# Antibody Fv design against an Azospirillum nucleotidyltransferase domain protein

The target is a nucleotidyltransferase domain-containing protein from Azospirillum sp., and the sequence used here may cover only one of its domains.

Target sequence: MPDTLTKKVPDPLALDVVRELKARLQRRFGDRLVAVYLFGSRARGDHRPDSDTDVAVFLEEEENDPVEERYDVIDDSYDLLLERGLYIQPWTLPEGARQDPRRYRCGPLVASILRDGIQV

The binder is an antibody Fv with this starting sequence: VH: EVKLVESGGGLVKPGGSLKLSCAASGFTFRNHFMSWVRQTPEKRLEWVVSIYPGGEALYLDSVKGRFTVSRDNARNILYLQMTSLRSEDTAMYFCARIKVTPGTLNYRLDVWGAGTSVTVSS VL: DVLMTQTPLSLPVSLGDQASISCRSSQTLLKSNGTTQLDWFLQKPGQSPKLLIYKVSERASGVPDRFSGSGSGTDFTLKISRVEAEDLGVYYCFQMINRQGTFGGGTKLEIK

Structure prediction before any mutation:
Amino acid sequence: MPDTLTKKVPDPLALDVVRELKARLQRRFGDRLVAVYLFGSRARGDHRPDSDTDVAVFLEEEENDPVEERYDVIDDSYDLLLERGLYIQPWTLPEGARQDPRRYRCGPLVASILRDGIQV
Amino acid sequence: EVKLVESGGGLVKPGGSLKLSCAASGFTFRNHFMSWVRQTPEKRLEWVVSIYPGGEALYLDSVKGRFTVSRDNARNILYLQMTSLRSEDTAMYFCARIKVTPGTLNYRLDVWGAGTSVTVSS
Amino acid sequence: DVLMTQTPLSLPVSLGDQASISCRSSQTLLKSNGTTQLDWFLQKPGQSPKLLIYKVSERASGVPDRFSGSGSGTDFTLKISRVEAEDLGVYYCFQMINRQGTFGGGTKLEIK
């Protein structure tokens, strides 16, 4: 491999922080939390120190208030910024979009996450 | 020194529009929750809106659909676009920073600007 | 949603007196994490409000120890052990338990 010494790998700090986020979201949402992905530059390994940490959070769809759930995810992410100094940009997404992206407006984003992201 | 400076207030007729600005300095604006709070002529304080670092926002019910908060994290400016203005929107509008307690996520409005005056009158 | 009722509306005092201001919420301000989210502000004449007390009893930076907050659940009190001239103004309680904020109606502290 000509670039093995310079091969880009996922940011280890971002993975560690996102695993902690997943644990917090698991306590909040229980079985409704289906998957968490790191994506974007920190998943590719081409990030800068001040890059966002893009995180996809897939929840089972229910008759709950999806706006309130989005803010719950944002708050848990913000708490980790305060503790670890890593800014997390969370994306709360319906699990159905993983199964059938064409039925959702977020489908193209989800397809990109499934192609290039890292499930934690 | 943390500083918030509001501008854009004025006199406007009912049904009109106005856009307020708040220039922030002395802190990492892009990492902070921000808020607009207004004070009526009767000296009542009303929380109007808060906006997360990423742009998500929560509004006072009476302004929902009429007011839009936004932020420019590169220029450190908070905005409030007001439309369909009513006489009850007459107030001094304050920009405020929200400080968050780590771990417990208790929110407090720890820094306020001096305010910009909005009068909605015929 | 959450109503905040302050009493009294006006509190005349002499300098050096103790002052006590009450705030009652229509629902508990205790969060599931065990903390209570109730703040107090002072607005001096001609100024914007300033944070005085947060989380019921924590003094903001630079706030003298003659200010104390107490209470739990739905009933809260701000006390000033010895009123000084710079304490005059309007006091507001505030909650943001469900991400939407509500202020009390205010209590004007003034000289007799």

The site is mostly helical, mixing the acidic E68, D72, D75 and D79 with R70 and with the aromatic and aliphatic Y71, I74, Y78, L81 and L82. Y87 in a loop and Q89 in a strand complete it.

Heavy- and light-chain residues carry the prefixes H: and L:, while target residues have none. Numbering runs sequentially along each chain and follows no antibody scheme. Every structure and outcome here is a prediction, and none has been measured. Each mutant is built from, and compared with, the working design, meaning the best one so far.

## The heavy-chain loops around Y71 and Y78

The first mutant, H:H32Y in CDR-H1, ranks about level with the starting design. Histidine only grazes Y78, and the larger tyrosine does no more. The starting design stays in place.

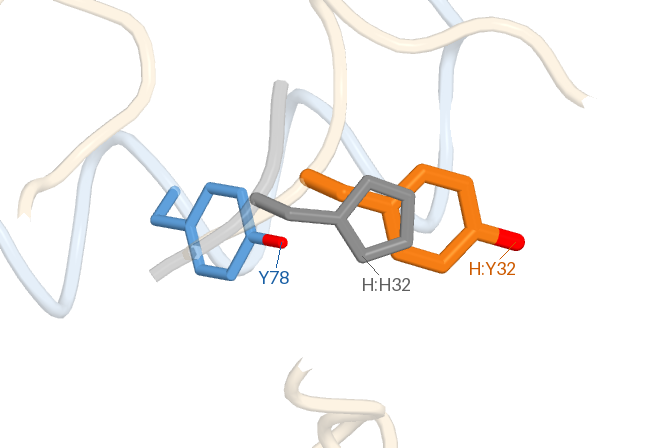
Mutation H:H32Y beside Y78, with the old side chain in gray, the new one in orange and the target in blue. Here and below, any dashes link polar atoms that lie close in one sampled model; the discussion ignores those that don't recur across predictions.

H:Y52N with H:L105V gives a far poorer predicted binder and is discarded. H:Y52 in CDR-H2 normally lies against Y71 and I74 and hydrogen-bonds to D75, while H:L105 in CDR-H3 rests on D75 and D79. The mutant cannot be placed reliably on the target. Both replacements are shorter and probably leave gaps against the helix, though their effects cannot be separated.

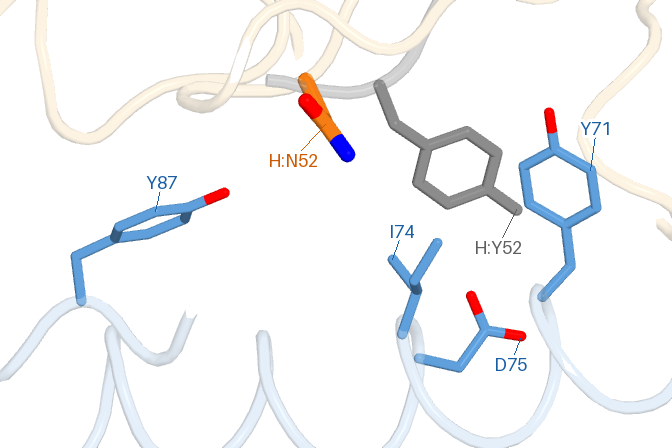
Mutation H:Y52N, shown with target residues Y71, I74, D75 and Y87.

The mutant combining H:T101D in CDR-H3 and L:L30V in CDR-L1 comes out ahead in the prediction. Neither position touches the target consistently before or after, and H:F33 actually loosens its contact with Y78. The contacts therefore do not explain the gain, and neither mutation can be singled out. Both enter the working design.

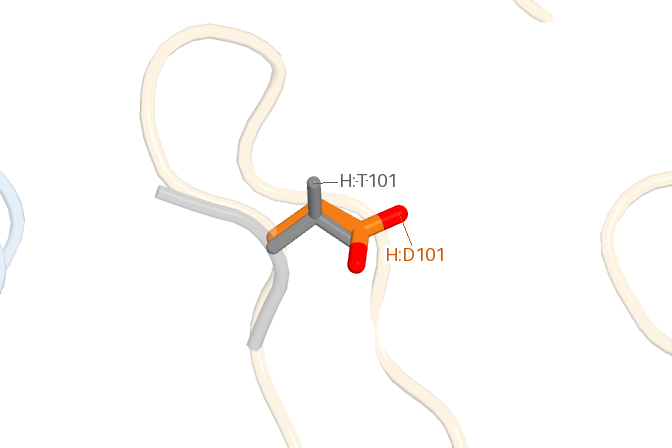
Mutation H:T101D, with no target residue near enough to be drawn.

Together, H:F33W and H:E56A leave the ranking essentially unchanged. In CDR-H1, tryptophan reaches Y71, I74 and Y78, where phenylalanine only brushed Y78. In CDR-H2, alanine gives up the glutamate's salt bridge to R70 and most of its contact with Y71 and I74.

Their neighbours adjust as well. H:R30 meets Y87, and H:Y52 trades its contacts with Y71 and D75 for packing against Y78 and a hydrogen bond to the I88 backbone. Gains and losses may simply cancel, and neither mutation is kept.

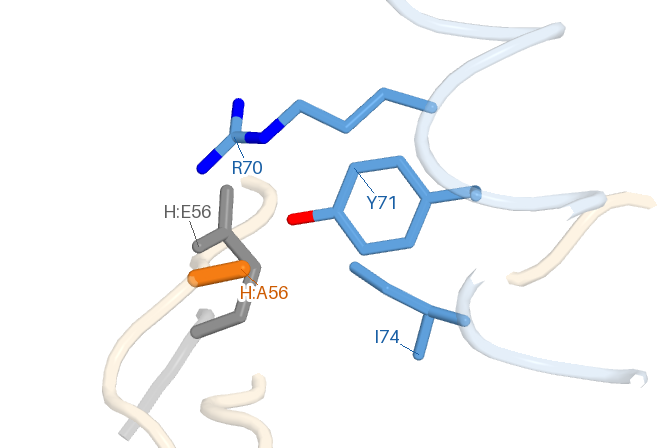
Mutation H:E56A, shown with target residues R70, Y71 and I74.

H:H32Y, now made on the updated working design, is predicted to be harmless but no real help. Either ring again sits at the fringe of Y78, which suggests that the position has little direct part in the interface. The histidine stays.

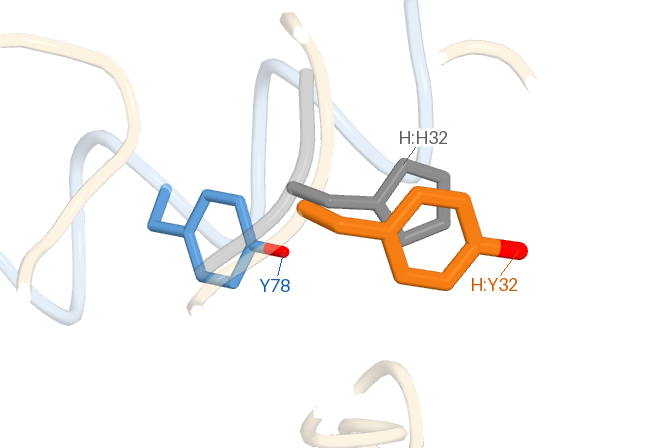
Mutation H:H32Y next to target residue Y78.

## The acidic face and its borders

Pairing H:N31G with H:G103R underperforms badly in silico, and the pair is dropped. H:N31 in CDR-H1 leans on L81 and makes a backbone hydrogen bond to Y78, while the backbone of H:G103 in CDR-H3 bonds to D79. No dependable complex is modelled for the mutant.

Arginine might seem a natural partner for D79, but a glycine that approaches through its backbone may have no room for a side chain. Glycine at H:31 also removes the side chain next to L81, so either mutation could be responsible.

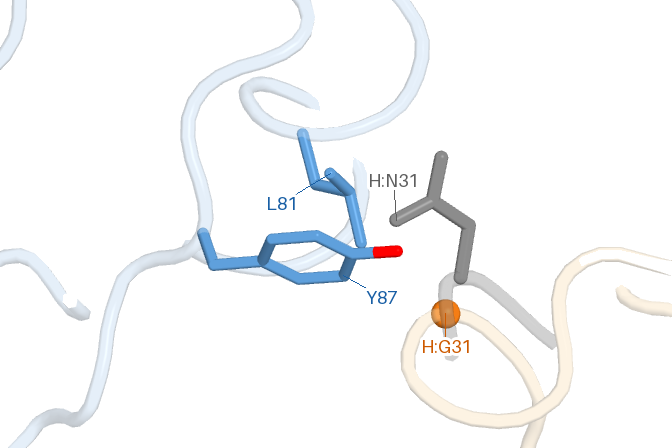
Mutation H:N31G, shown with target residues L81 and Y87.

The CDR-H3 double mutant H:L105F and H:Y107F ranks far worse and is not adopted. Its binding mode is too uncertain to yield contacts. Phenylalanine at H:107 lacks the hydroxyl that hydrogen-bonds to D75, and at H:105 it puts a rigid ring where leucine fits against D75 and D79. A plausible reading is that the aspartates end up crowded and short of a polar partner.

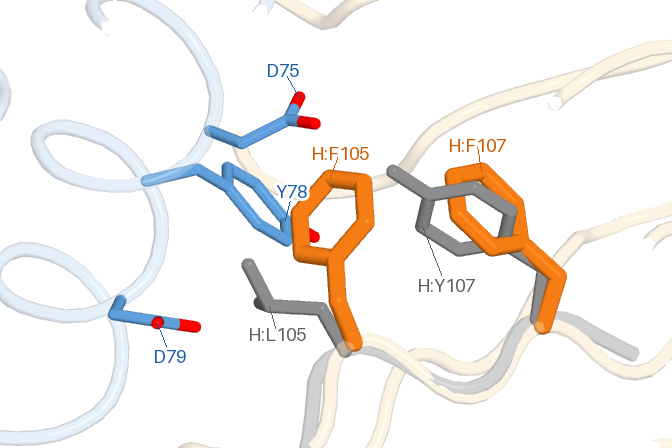
Mutations H:L105F and H:Y107F, shown with target residues D75, Y78 and D79.

L:R99E in CDR-L3 is predicted to be very harmful on its own. The arginine forms salt bridges with E68, D72 and D75 and lies along Y71, whereas the glutamate mutant finds no convincing position on the target. Reversing the charge presumably replaces attraction to this acidic cluster with repulsion. The arginine is retained.

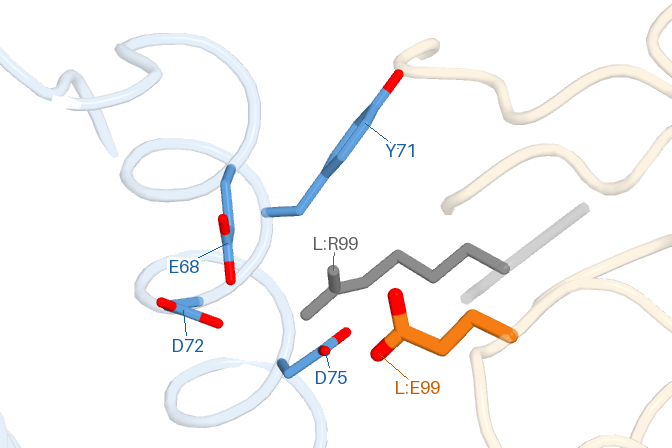
Mutation L:R99E, shown with target residues E68, Y71, D72 and D75.

With H:L105N alone, the design comes out behind in the prediction. Leucine sits snugly against D75 and D79, but asparagine makes only glancing contact, and renewed packing of H:F33 on Y78 does not make up the difference. A polar side chain is thus not automatically better beside aspartates. Leucine's shape seems to matter more here, and it remains in the working design.

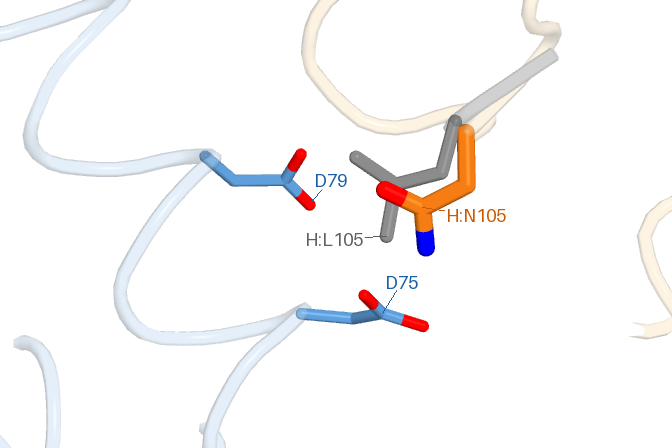
Mutation H:L105N, shown with target residues D75 and D79.

H:L58E plus H:V100Y makes a much poorer predicted binder, so both are set aside. H:L58 in CDR-H2 ordinarily covers Y71, and H:V100 in CDR-H3 nestles against Y78 and L82. The mutant has no trustworthy modelled arrangement. Glutamate brings negative charge toward an already acidic surface, and tyrosine may be too large for the valine's space, but the pairing leaves the cause open.

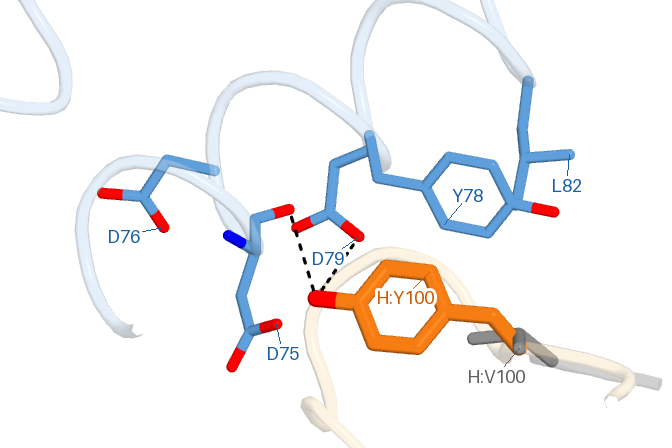
Mutation H:V100Y, shown with target residues D75, D76, Y78, D79 and L82.

## Along the helix from Y78 to E68

The single mutant H:F33L outperforms the working design by a wide margin in silico and replaces it. Leucine settles against Y78, which the phenylalanine only skims. Nearby, H:E56 exchanges its salt bridge with R70 for a hydrogen bond to Q89.

A smaller, more flexible hydrophobic side chain may let the loops seat better. Tryptophan here reached more of the target without improving its double mutant, so fit appears to count for more than reach.

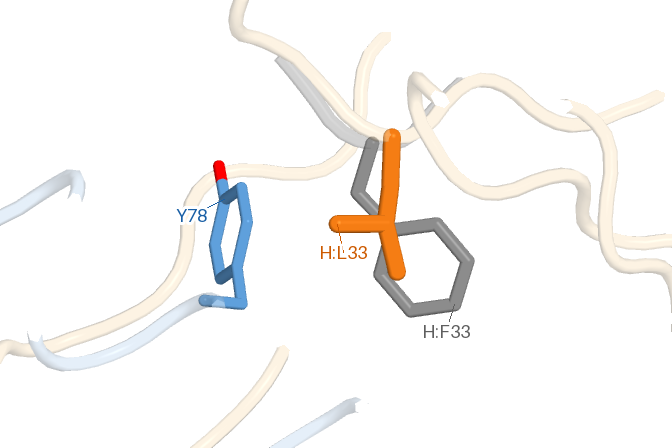
Mutation H:F33L next to target residue Y78.

Combining H:L105Y with L:R99G ranks far worse, and neither is carried forward. Glycine removes the arginine that bridges to D72 and D75, lies on Y71 and hydrogen-bonds to its backbone. Tyrosine adds bulk where leucine meets D75 and D79. The prediction no longer settles on a credible complex. Both positions have already proved sensitive to single mutations, so both may contribute.

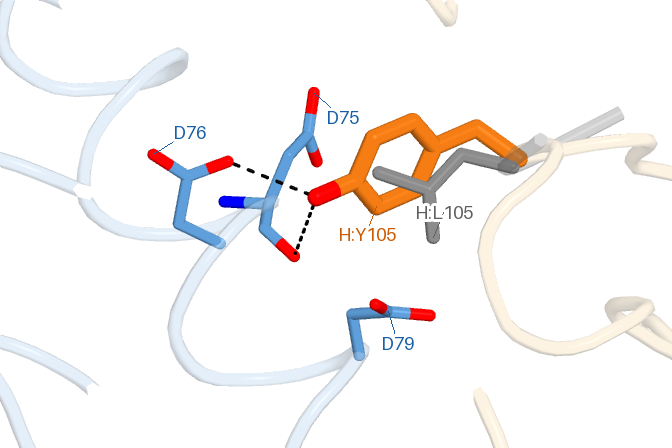
Mutation H:L105Y, shown with target residues D75, D76 and D79.

The mutant carrying H:L58Y and the reversion H:D101T is a poorer predicted binder. Tyrosine keeps the contact with Y71 and adds a hydrogen bond to E68, while threonine loses the faint touch that aspartate now makes with L82. These changes do not readily explain the decline. It would fit an indirect role for H:D101 in shaping CDR-H3, but the tyrosine could equally be at fault. The working design keeps H:L58 and H:D101.

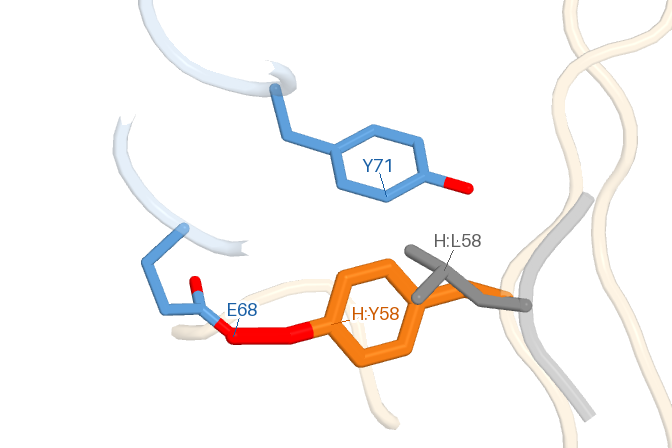
Mutation H:L58Y, shown with target residues E68 and Y71.

H:H32Y together with H:Y107R comes out ahead in the prediction, and both are kept. H:32 remains at the edge of Y78, while at H:107 the hydrogen bond to D75 becomes a salt bridge. Because H:H32Y alone made no difference in earlier designs, the arginine is the likelier source of the gain, although it is not tested separately. Its positive charge suits the acidic surroundings.

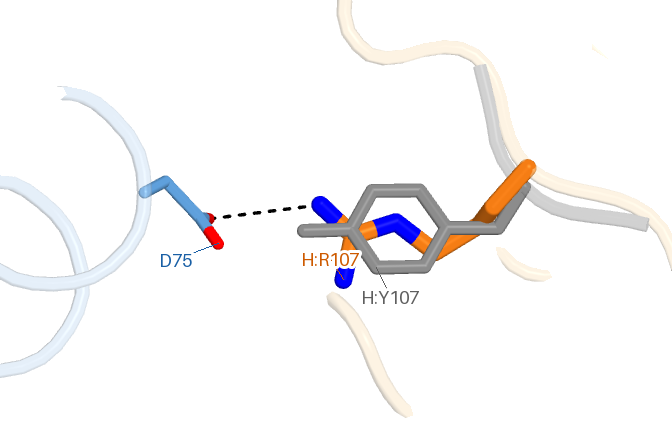
Mutation H:Y107R next to target residue D75.

## The complete interface

The best design overall carries H:H32Y, H:F33L, H:T101D, H:Y107R and L:L30V. It ranks far better than the start, and its interface is predicted with confidence.

Final sequence: VH: EVKLVESGGGLVKPGGSLKLSCAASGFTFRNYLMSWVRQTPEKRLEWVVSIYPGGEALYLDSVKGRFTVSRDNARNILYLQMTSLRSEDTAMYFCARIKVDPGTLNRRLDVWGAGTSVTVSS VL: DVLMTQTPLSLPVSLGDQASISCRSSQTLVKSNGTTQLDWFLQKPGQSPKLLIYKVSERASGVPDRFSGSGSGTDFTLKISRVEAEDLGVYYCFQMINRQGTFGGGTKLEIK

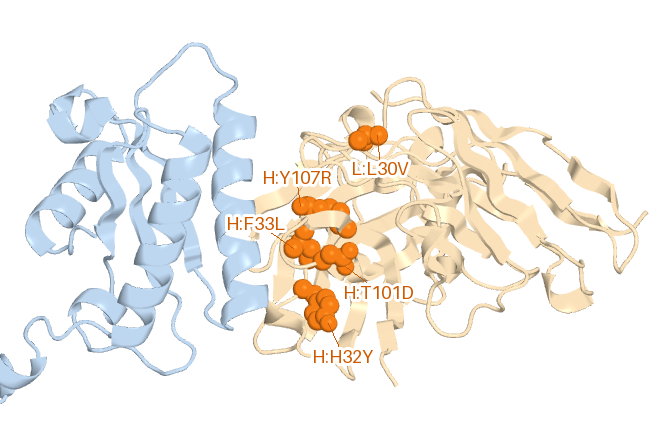
The whole final complex, with the target in pale blue, the binder in pale orange and side chains that differ from the start as orange spheres.

## What the target wants from a binder

The predictions favor positive charge facing the acidic cluster. The clearest case is L:R99, which engages E68, D72 and D75, and H:R107 adds a salt bridge to D75.

Around those charges they favor modestly sized aliphatic side chains. Single mutants support leucine at H:33 against Y78 and at H:105 against D75 and D79. Less directly supported are H:V100 against Y78 and L82, and H:L58 against Y71.

The favored design also keeps H:Y52 across Y71, I74 and D75, along with the backbone hydrogen bonds from H:N31 to Y78 and from H:G103 to D79. H:32 accepts histidine or tyrosine. H:D101 and L:V30 arrive together as a gain that the contacts leave unexplained.

The predictions argue most directly against negative charge at L:99 and asparagine at H:105. With less certainty, since the evidence comes from double mutants, they also disfavor removing the L:99 side chain, shrinking H:52, losing the polar group at H:107, placing an acid at H:58, and adding bulk at H:100, H:103 or H:105.